A minibinder against a PfkB carbohydrate kinase domain

Our starting design was a helical minibinder of 94 residues, lying across a helix and a neighbouring strand of its target, a carbohydrate kinase PfkB domain-containing protein from Eubacteriales. Every structure and binding effect here, however plausible, was computed rather than measured.

The target sequence: MPVYTCAGCHLKSPFLNSTIRVKNVTGRKRRPIQRNGGLFLTQPYIAGIGGANVDIHGQSFAPLIMRDSNPGRLHLSMGGVMRNILDNLTRLGEACQIVTAVGDDAYGQMLRTGCQALGMGTEGMLTRPGHSSSTYISIMDSAGDMLVAMSDMRILTEMDEGFVAGQLELLNGAELVVCDGNLSASALNYLTAHCTAPLCVDPVSTTWARKLVPILGRFDTIKPNRLEMEILADMPIATEEDLEEACTRVLAAGVRRVFVSLGADGIYYKGPGGSIHRRSRRFDQMVNATGAGDATMAGILHATRKGLSESEILDWALGAGLVAISGKDTINPDMSEEAIHQMIKEYVK

The starting binder: ESMKERALKNLQKTFKLSEEMQKELLEIYDKYLGNGKKMTEKEQEEFAEEIQKVFKKYGVSDSSAFLFLSVFFSILGSDLALEFFLKYLKAISS

In silico complex, binder last:
Amino acid sequence: MPVYTCAGCHLKSPFLNSTIRVKNVTGRKRRPIQRNGGLFLTQPYIAGIGGANVDIHGQSFAPLIMRDSNPGRLHLSMGGVMRNILDNLTRLGEACQIVTAVGDDAYGQMLRTGCQALGMGTEGMLTRPGHSSSTYISIMDSAGDMLVAMSDMRILTEMDEGFVAGQLELLNGAELVVCDGNLSASALNYLTAHCTAPLCVDPVSTTWARKLVPILGRFDTIKPNRLEMEILADMPIATEEDLEEACTRVLAAGVRRVFVSLGADGIYYKGPGGSIHRRSRRFDQMVNATGAGDATMAGILHATRKGLSESEILDWALGAGLVAISGKDTINPDMSEEAIHQMIKEYVK
Amino acid sequence: ESMKERALKNLQKTFKLSEEMQKELLEIYDKYLGNGKKMTEKEQEEFAEEIQKVFKKYGVSDSSAFLFLSVFFSILGSDLALEFFLKYLKAISS
Repeated sequence: MPVYTCAGCHLKSPFLNSTIRVKNVTGRKRRPIQRNGGLFLTQPYIAGIGGANVDIHGQSFAPLIMRDSNPGRLHLSMGGVMRNILDNLTRLGEACQIVTAVGDDAYGQMLRTGCQALGMGTEGMLTRPGHSSSTYISIMDSAGDMLVAMSDMRILTEMDEGFVAGQLELLNGAELVVCDGNLSASALNYLTAHCTAPLCVDPVSTTWARKLVPILGRFDTIKPNRLEMEILADMPIATEEDLEEACTRVLAAGVRRVFVSLGADGIYYKGPGGSIHRRSRRFDQMVNATGAGDATMAGILHATRKGLSESEILDWALGAGLVAISGKDTINPDMSEEAIHQMIKEYVK
Repeated sequence: ESMKERALKNLQKTFKLSEEMQKELLEIYDKYLGNGKKMTEKEQEEFAEEIQKVFKKYGVSDSSAFLFLSVFFSILGSDLALEFFLKYLKAISS
């Protein structure tokens, strides 16, 4: 399957570029390509601002003995909602720039090196001396059930208004910007008030979705689950009629498109052309649902960049989610356009 | 170009490996991972040993080698990352 979303772009100095974009795939004017930190970007890119962390997962060989050392298997991997979305996008062939904060520690070095190895631009990945990189540790019993987890995400406080302001040139040069709820309310308010590229957001959780309510209409695209959508629309959602009303409220606030993820019930979409409830056939190859939302967002963004119809974007969103859940890892290492096409063919059409 | 090939090329660039070292690493890659080949457990040990020898030959520190390999196999999937790391530790202790 050909990849055509990365057409040639204007090669100009960011501040001397007189070229005016007429339109991008979202109907908004596309910004001239800008130099970022001495890097001269020659092609359209997606910028993502949000969380990146190192995940440590342990599983005991035997039933856990509390308050004791338990022999087991440890696994370390790269995570974070924004890093995961961009990871999927780079595997789909998109040029991506990650905007985040990492510590001056071994985990920060791993995150930077990993994003570089995937092919992401890391000029917006700033090292914060004296801070620890975000980490998440989960311990599972021998049956694989999570017993306890701990997170250290204190570095997120470094992603404040000043951090966003320092990255605006990179963000405003992007064709699309995706952000997540890891950003503080003040950082999100600043970002949404000053970013000139179309903004897409992953609420991440019901708690963090509340931060989006005062600024809801500033987003082009939102991908909530049902519970997050209840918060954004300020109503309970039990029926498809409730979904339609909730989507109508969100669009009335100024959002151009909303994709409500419904797990096994697919995606309920509303945009300028109306509402679509896209479902898949029953999927019998589920291995791990972790990361499905991140892959779904990547599918939406990739299909949007390709200029596909809203119906096709939904196919890609569902297909990407199915690829993710068919593998054991948060990022399916086989994620690709071909893998998505195969899922669409088998389970969506 | 597969994600495995792209990750390997980007890591070699990130670590600023010499062209000679890059060629040797690519030959090892082709031997064990070319054409989408999956490694047996014994092949994983041999791969780790061959990679470690190249890093030692070119004077790359053990910490840089660990970072390189840890990232590379994290990108390839969780089943390979820890097992390869342990096999690599075995190789450097010999």

The binder's fourth helix laid L67, V71 and I75 along the target helix running through Q109, M110, T113, G114, A117 and L118. From the binder's first helix, L11 and F15 joined that patch, while R6 and N10 hydrogen-bonded to the target backbone at T90 and A117. In its fifth helix, D79 formed a salt bridge with target K328, and L82 rested on target L74. Each design was made from the best one so far, which we will call the baseline, and every mutation was in the binder.

With the starting design as the baseline, V71L sharply lowered predicted affinity for the target. The valine had sat against target M110, T113 and G114, whereas with leucine the binder had no reliable placement. Leucine is just as hydrophobic but reaches farther, so the likely trouble was a lack of room between the two helices.

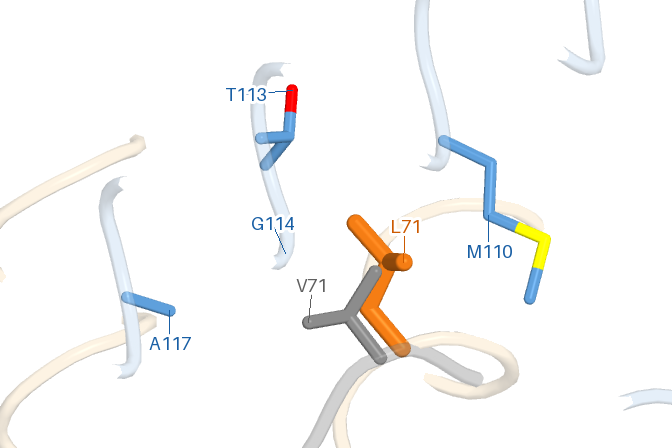
V71L near target M110, T113, G114 and A117, with the old side chain gray, the new one orange and the target's residues blue. The close-ups each come from a single predicted structure, whose polar contacts are dashed; the discussion ignores those that don't recur across predictions.

Upon R6E, the complex was predicted to form far less readily. The arginine had hydrogen-bonded to the backbone of target T90, and the mutant could not be positioned with any certainty. Arginine can donate a hydrogen bond to a backbone carbonyl and glutamate ordinarily cannot, which may have mattered, as may the reversed charge.

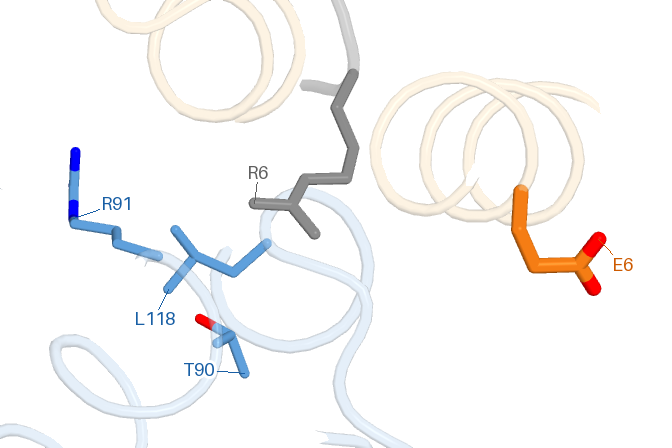
R6E, with the variant laid onto the earlier design's pose, near target T90, R91 and L118.

For S70A, predicted binding was much higher, and this design became the baseline. The serine, in the fourth helix, had made no lasting contact, and the alanine only grazed target M110. The whole binder shifted, however. Its R6 now reached the backbone of target E94 and G119, while N10 left target A117 and D79 lost its salt bridge to K328. Alanine favors a helix and spares the interface a hydroxyl beside a methionine, so it plausibly let the binder settle better. The light touch alone hardly explained so large a gain.

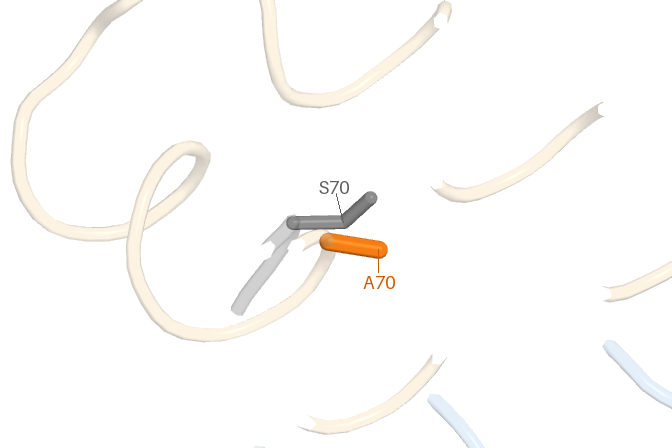
S70A, with no target residue close enough to be drawn.

When the binder underwent L82A, its complex was predicted to form about as readily. In the shifted pose, the leucine had covered both L74 and L76 on the target strand, and alanine kept only L74. The extra reach apparently added little, and the baseline stayed as it was.

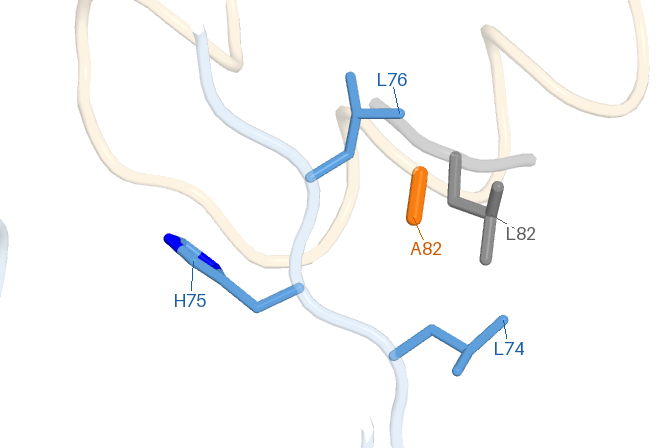
L82A beside target L74, H75 and L76.

On the matter of L11M together with A70Q, modelled binding suffered badly. Binder L11 had leaned on target A117 and A70 had brushed M110, but with both replaced, no dependable arrangement of the complex emerged. Glutamine put a long polar group where serine had already fared worse than alanine, which made it a reasonable suspect. Still, the flexible methionine came with it, and we could not divide the blame.

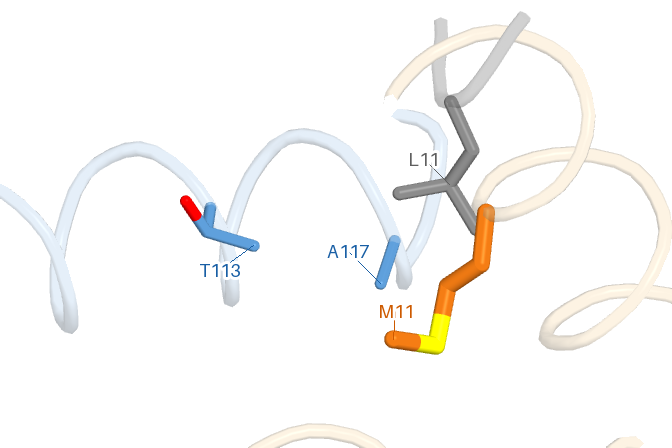
L11M, from the design that also carried A70Q, near target T113 and A117.

Against the S70A baseline, F85L left predicted affinity roughly level and was not kept. The ring, in the fifth helix, had lain on target L76, A106, Y107 and M110, and leucine held all of these but A106. Elsewhere, binder N10 returned to target A117, E41 paired with target R73, and R6 let go of E94 and G119. A sizeable hydrophobic side chain seemed sufficient here, aromatic or otherwise.

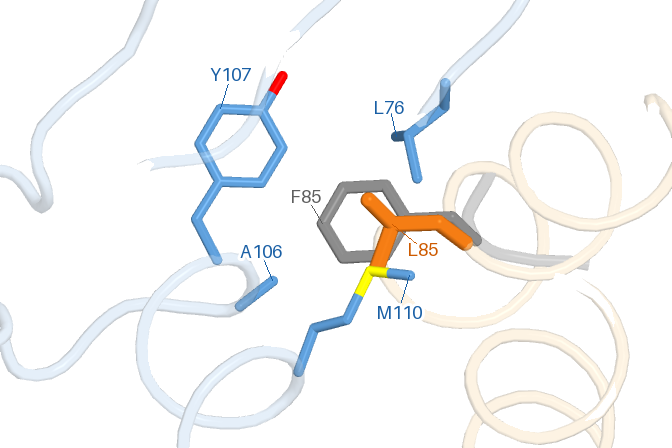
F85L among target L76, A106, Y107 and M110.

Upon K9E, the complex was expected to form less readily. Neither the lysine nor the glutamate, in the first helix, had a persistent contact with the target, so contacts did not explain the loss. A longer-range effect of reversing the charge was one possibility.

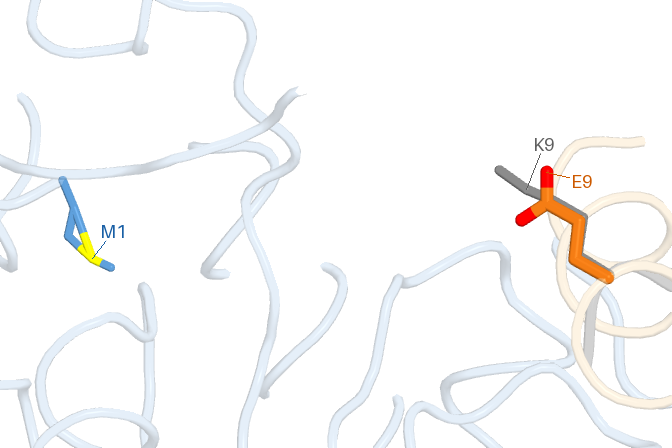
K9E, shown with target M1.

For N10D, computed binding was far lower. In the baseline, the asparagine had rested on target Q116 and hydrogen-bonded to the backbone at Q116 and M120. Aspartate merely lay against A117. Binder T14 came to rest on Q116, and R6 lost its hold on E94 and G119. Aspartate has nearly the same shape as asparagine but no amide to donate a hydrogen bond, and its negative charge probably sat poorly near the exposed carbonyls at the end of the target helix.

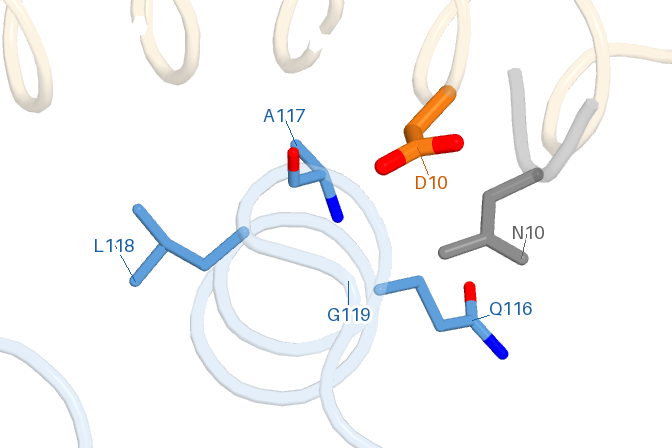
N10D, with the old binder laid onto the new pose, near target Q116, A117, L118 and G119.

When the binder underwent L67Y, its complex was predicted to form much less readily. Tyrosine kept the leucine's contacts with target Q109, M110 and T113, and even added hydrogen bonds to T113 and the backbone of Q109. Binder K4 also paired with target D334, and N10 moved to A117 as R6 released E94 and G119. The contacts gave no clear reason for such a drop. Perhaps the larger ring disturbed a close fit, and the new bonds could not compensate.

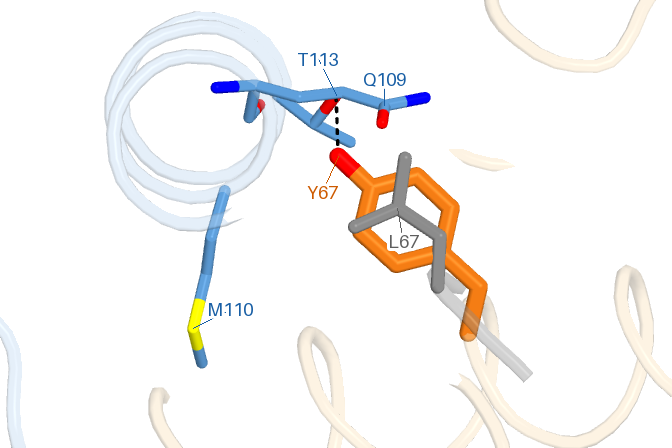
L67Y against target Q109, M110 and T113.

As for N10Y combined with I75Q, predicted binding suffered heavily. The tyrosine spread over target Q116, G119, M120 and G121 but lacked the asparagine's backbone hydrogen bonds. The isoleucine had covered target A117 and L118, while glutamine kept L118 and bonded to the backbone of G114. Binder L11 also gained contact with Q116. Losing the amide at position 10 fitted what we saw with aspartate, but a polar group on a hydrophobic patch at position 75 could equally have been costly.

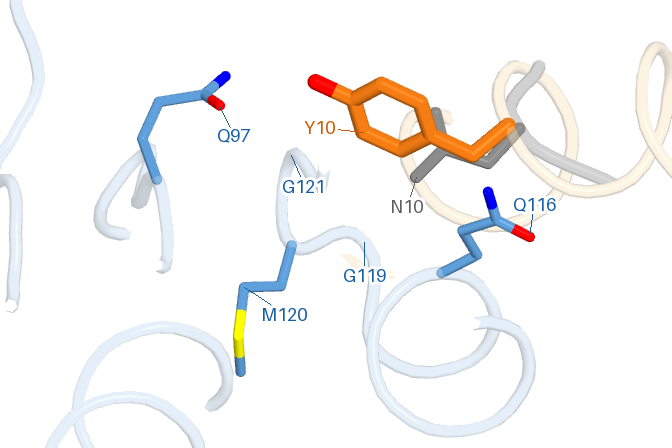
N10Y, from the design that also carried I75Q, near target Q116, G119, M120 and G121.

Relative to the S70A baseline, T14V with S74W raised predicted affinity, and both were carried into a new baseline. In the first helix, valine replaced a hydrogen bond to target Q116 with packing against the same residue. In the fourth, the serine had bonded to the backbone of target M78, whereas tryptophan stretched across S77, M78, R83, G114 and L118. Binder N10 again bonded to the backbone of A117, and R6 left E94 and G119. Trading small polar groups for broader nonpolar contact may have helped, though neither mutation was tested alone.

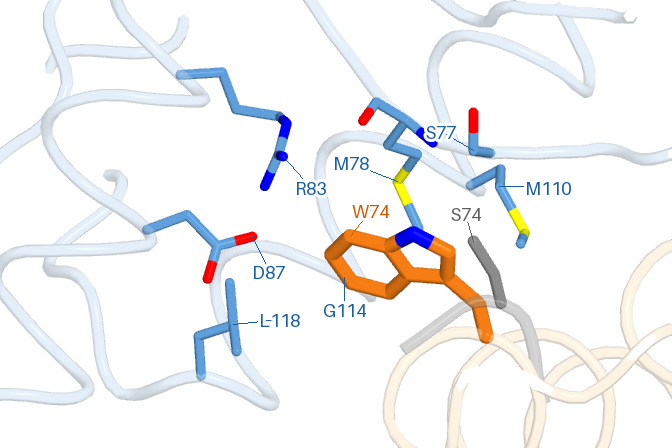
S74W, from the design that also carried T14V, among target S77, M78, R83, G114 and L118.

Upon A7I and W74A together, the complex was predicted to form about as readily, so the baseline held. In the first helix, isoleucine turned a glancing touch on target A117 into real packing. Alanine at 74 gave up the tryptophan's broad footprint and only skimmed target M78 and M110. Binder L67 also lost T113, and A70 and V71 lost M110. Either the isoleucine offset these losses, or the tryptophan mattered less than its footprint suggested.

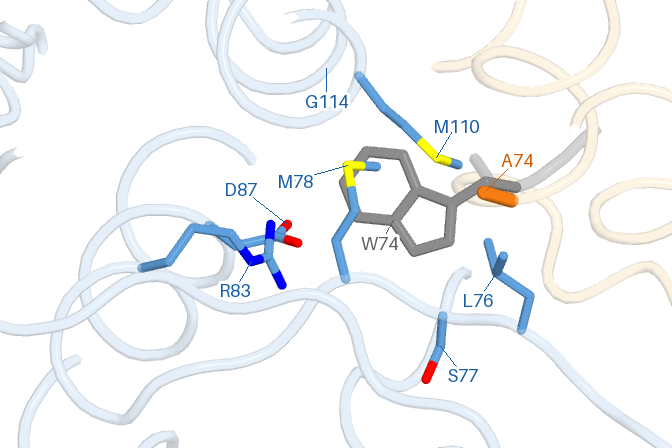
W74A, from the design that also carried A7I, near target S77, M78, R83, M110 and G114.

For W74E with D79Y, modelled binding was essentially steady, and neither was adopted. The glutamate lay along target S77, M78 and M110 and restored a hydrogen bond to the M78 backbone. Binder D79, which by then had a salt bridge to target R73 and a hydrogen bond to H75, became a tyrosine resting on both, and binder E41 picked up a salt bridge to R73. Compensation was again possible, but position 74 had now done without its ring in two quite different ways.

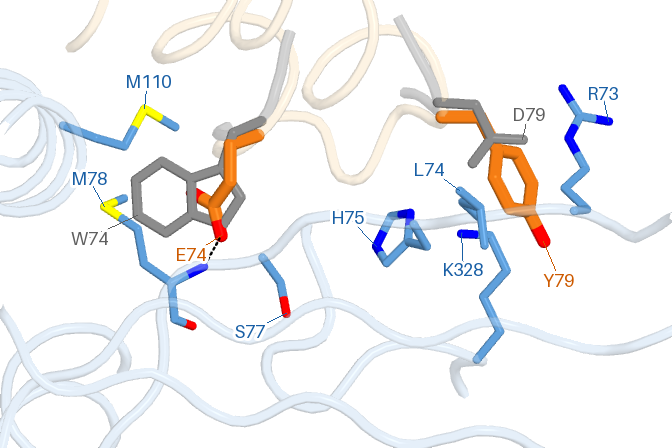
W74E and D79Y near target R73, H75, S77, M78 and M110.

When the binder underwent E45Y, its complex was expected to form about as readily, and the baseline remained. Neither side chain at this third-helix position held on to the target, which probably explained the indifference.

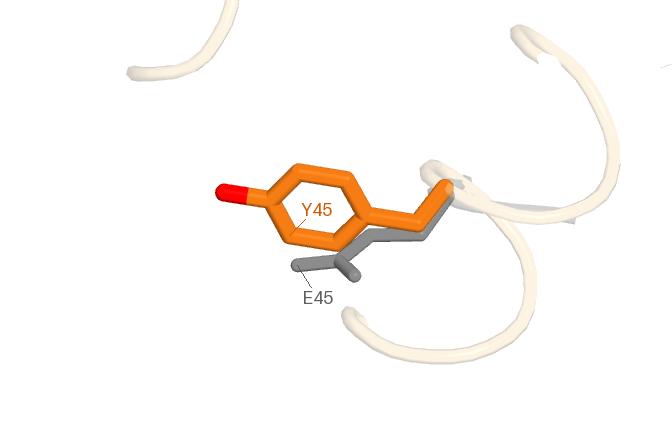
E45Y, with no target residue near enough to be shown.

The best design overall thus carried T14V, S70A and S74W. It was predicted to bind far better than the start, with a confidently modelled interface.

The final binder: ESMKERALKNLQKVFKLSEEMQKELLEIYDKYLGNGKKMTEKEQEEFAEEIQKVFKKYGVSDSSAFLFLAVFFWILGSDLALEFFLKYLKAISS

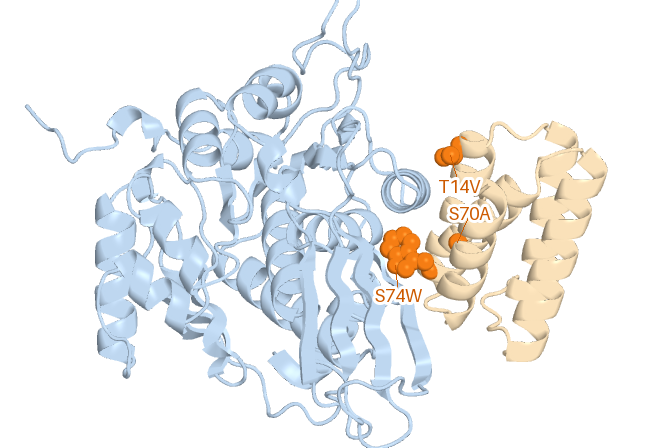
The whole final complex, with the target pale blue, the binder pale orange and the side chains that differ from the start as orange spheres.

So what did this target want? The predictions favored a close, mostly hydrophobic fit along its helix from Q109 to L118, carried by binder L67, A70, V71 and I75 and flanked by L11, V14 and F15. Size appeared to matter, with leucine preferred to tyrosine at 67, valine to leucine at 71, and alanine to serine at 70. At the end of that helix, they favored an asparagine at binder position 10, able to hydrogen-bond to the target backbone.

Toward the target strand there was more latitude. Position 82 accepted alanine and 85 accepted leucine. Tryptophan at 74 helped or at least accompanied a predicted gain alongside V14, but it and D79 could be replaced in paired mutations at little cost. The predictions argued against acidic residues at binder positions 6, 9 and 10, against extra bulk at 67 and 71, and, less certainly, against glutamine at 70 or 75. Above all, they favored a snug fit on the target helix over simply adding contacts.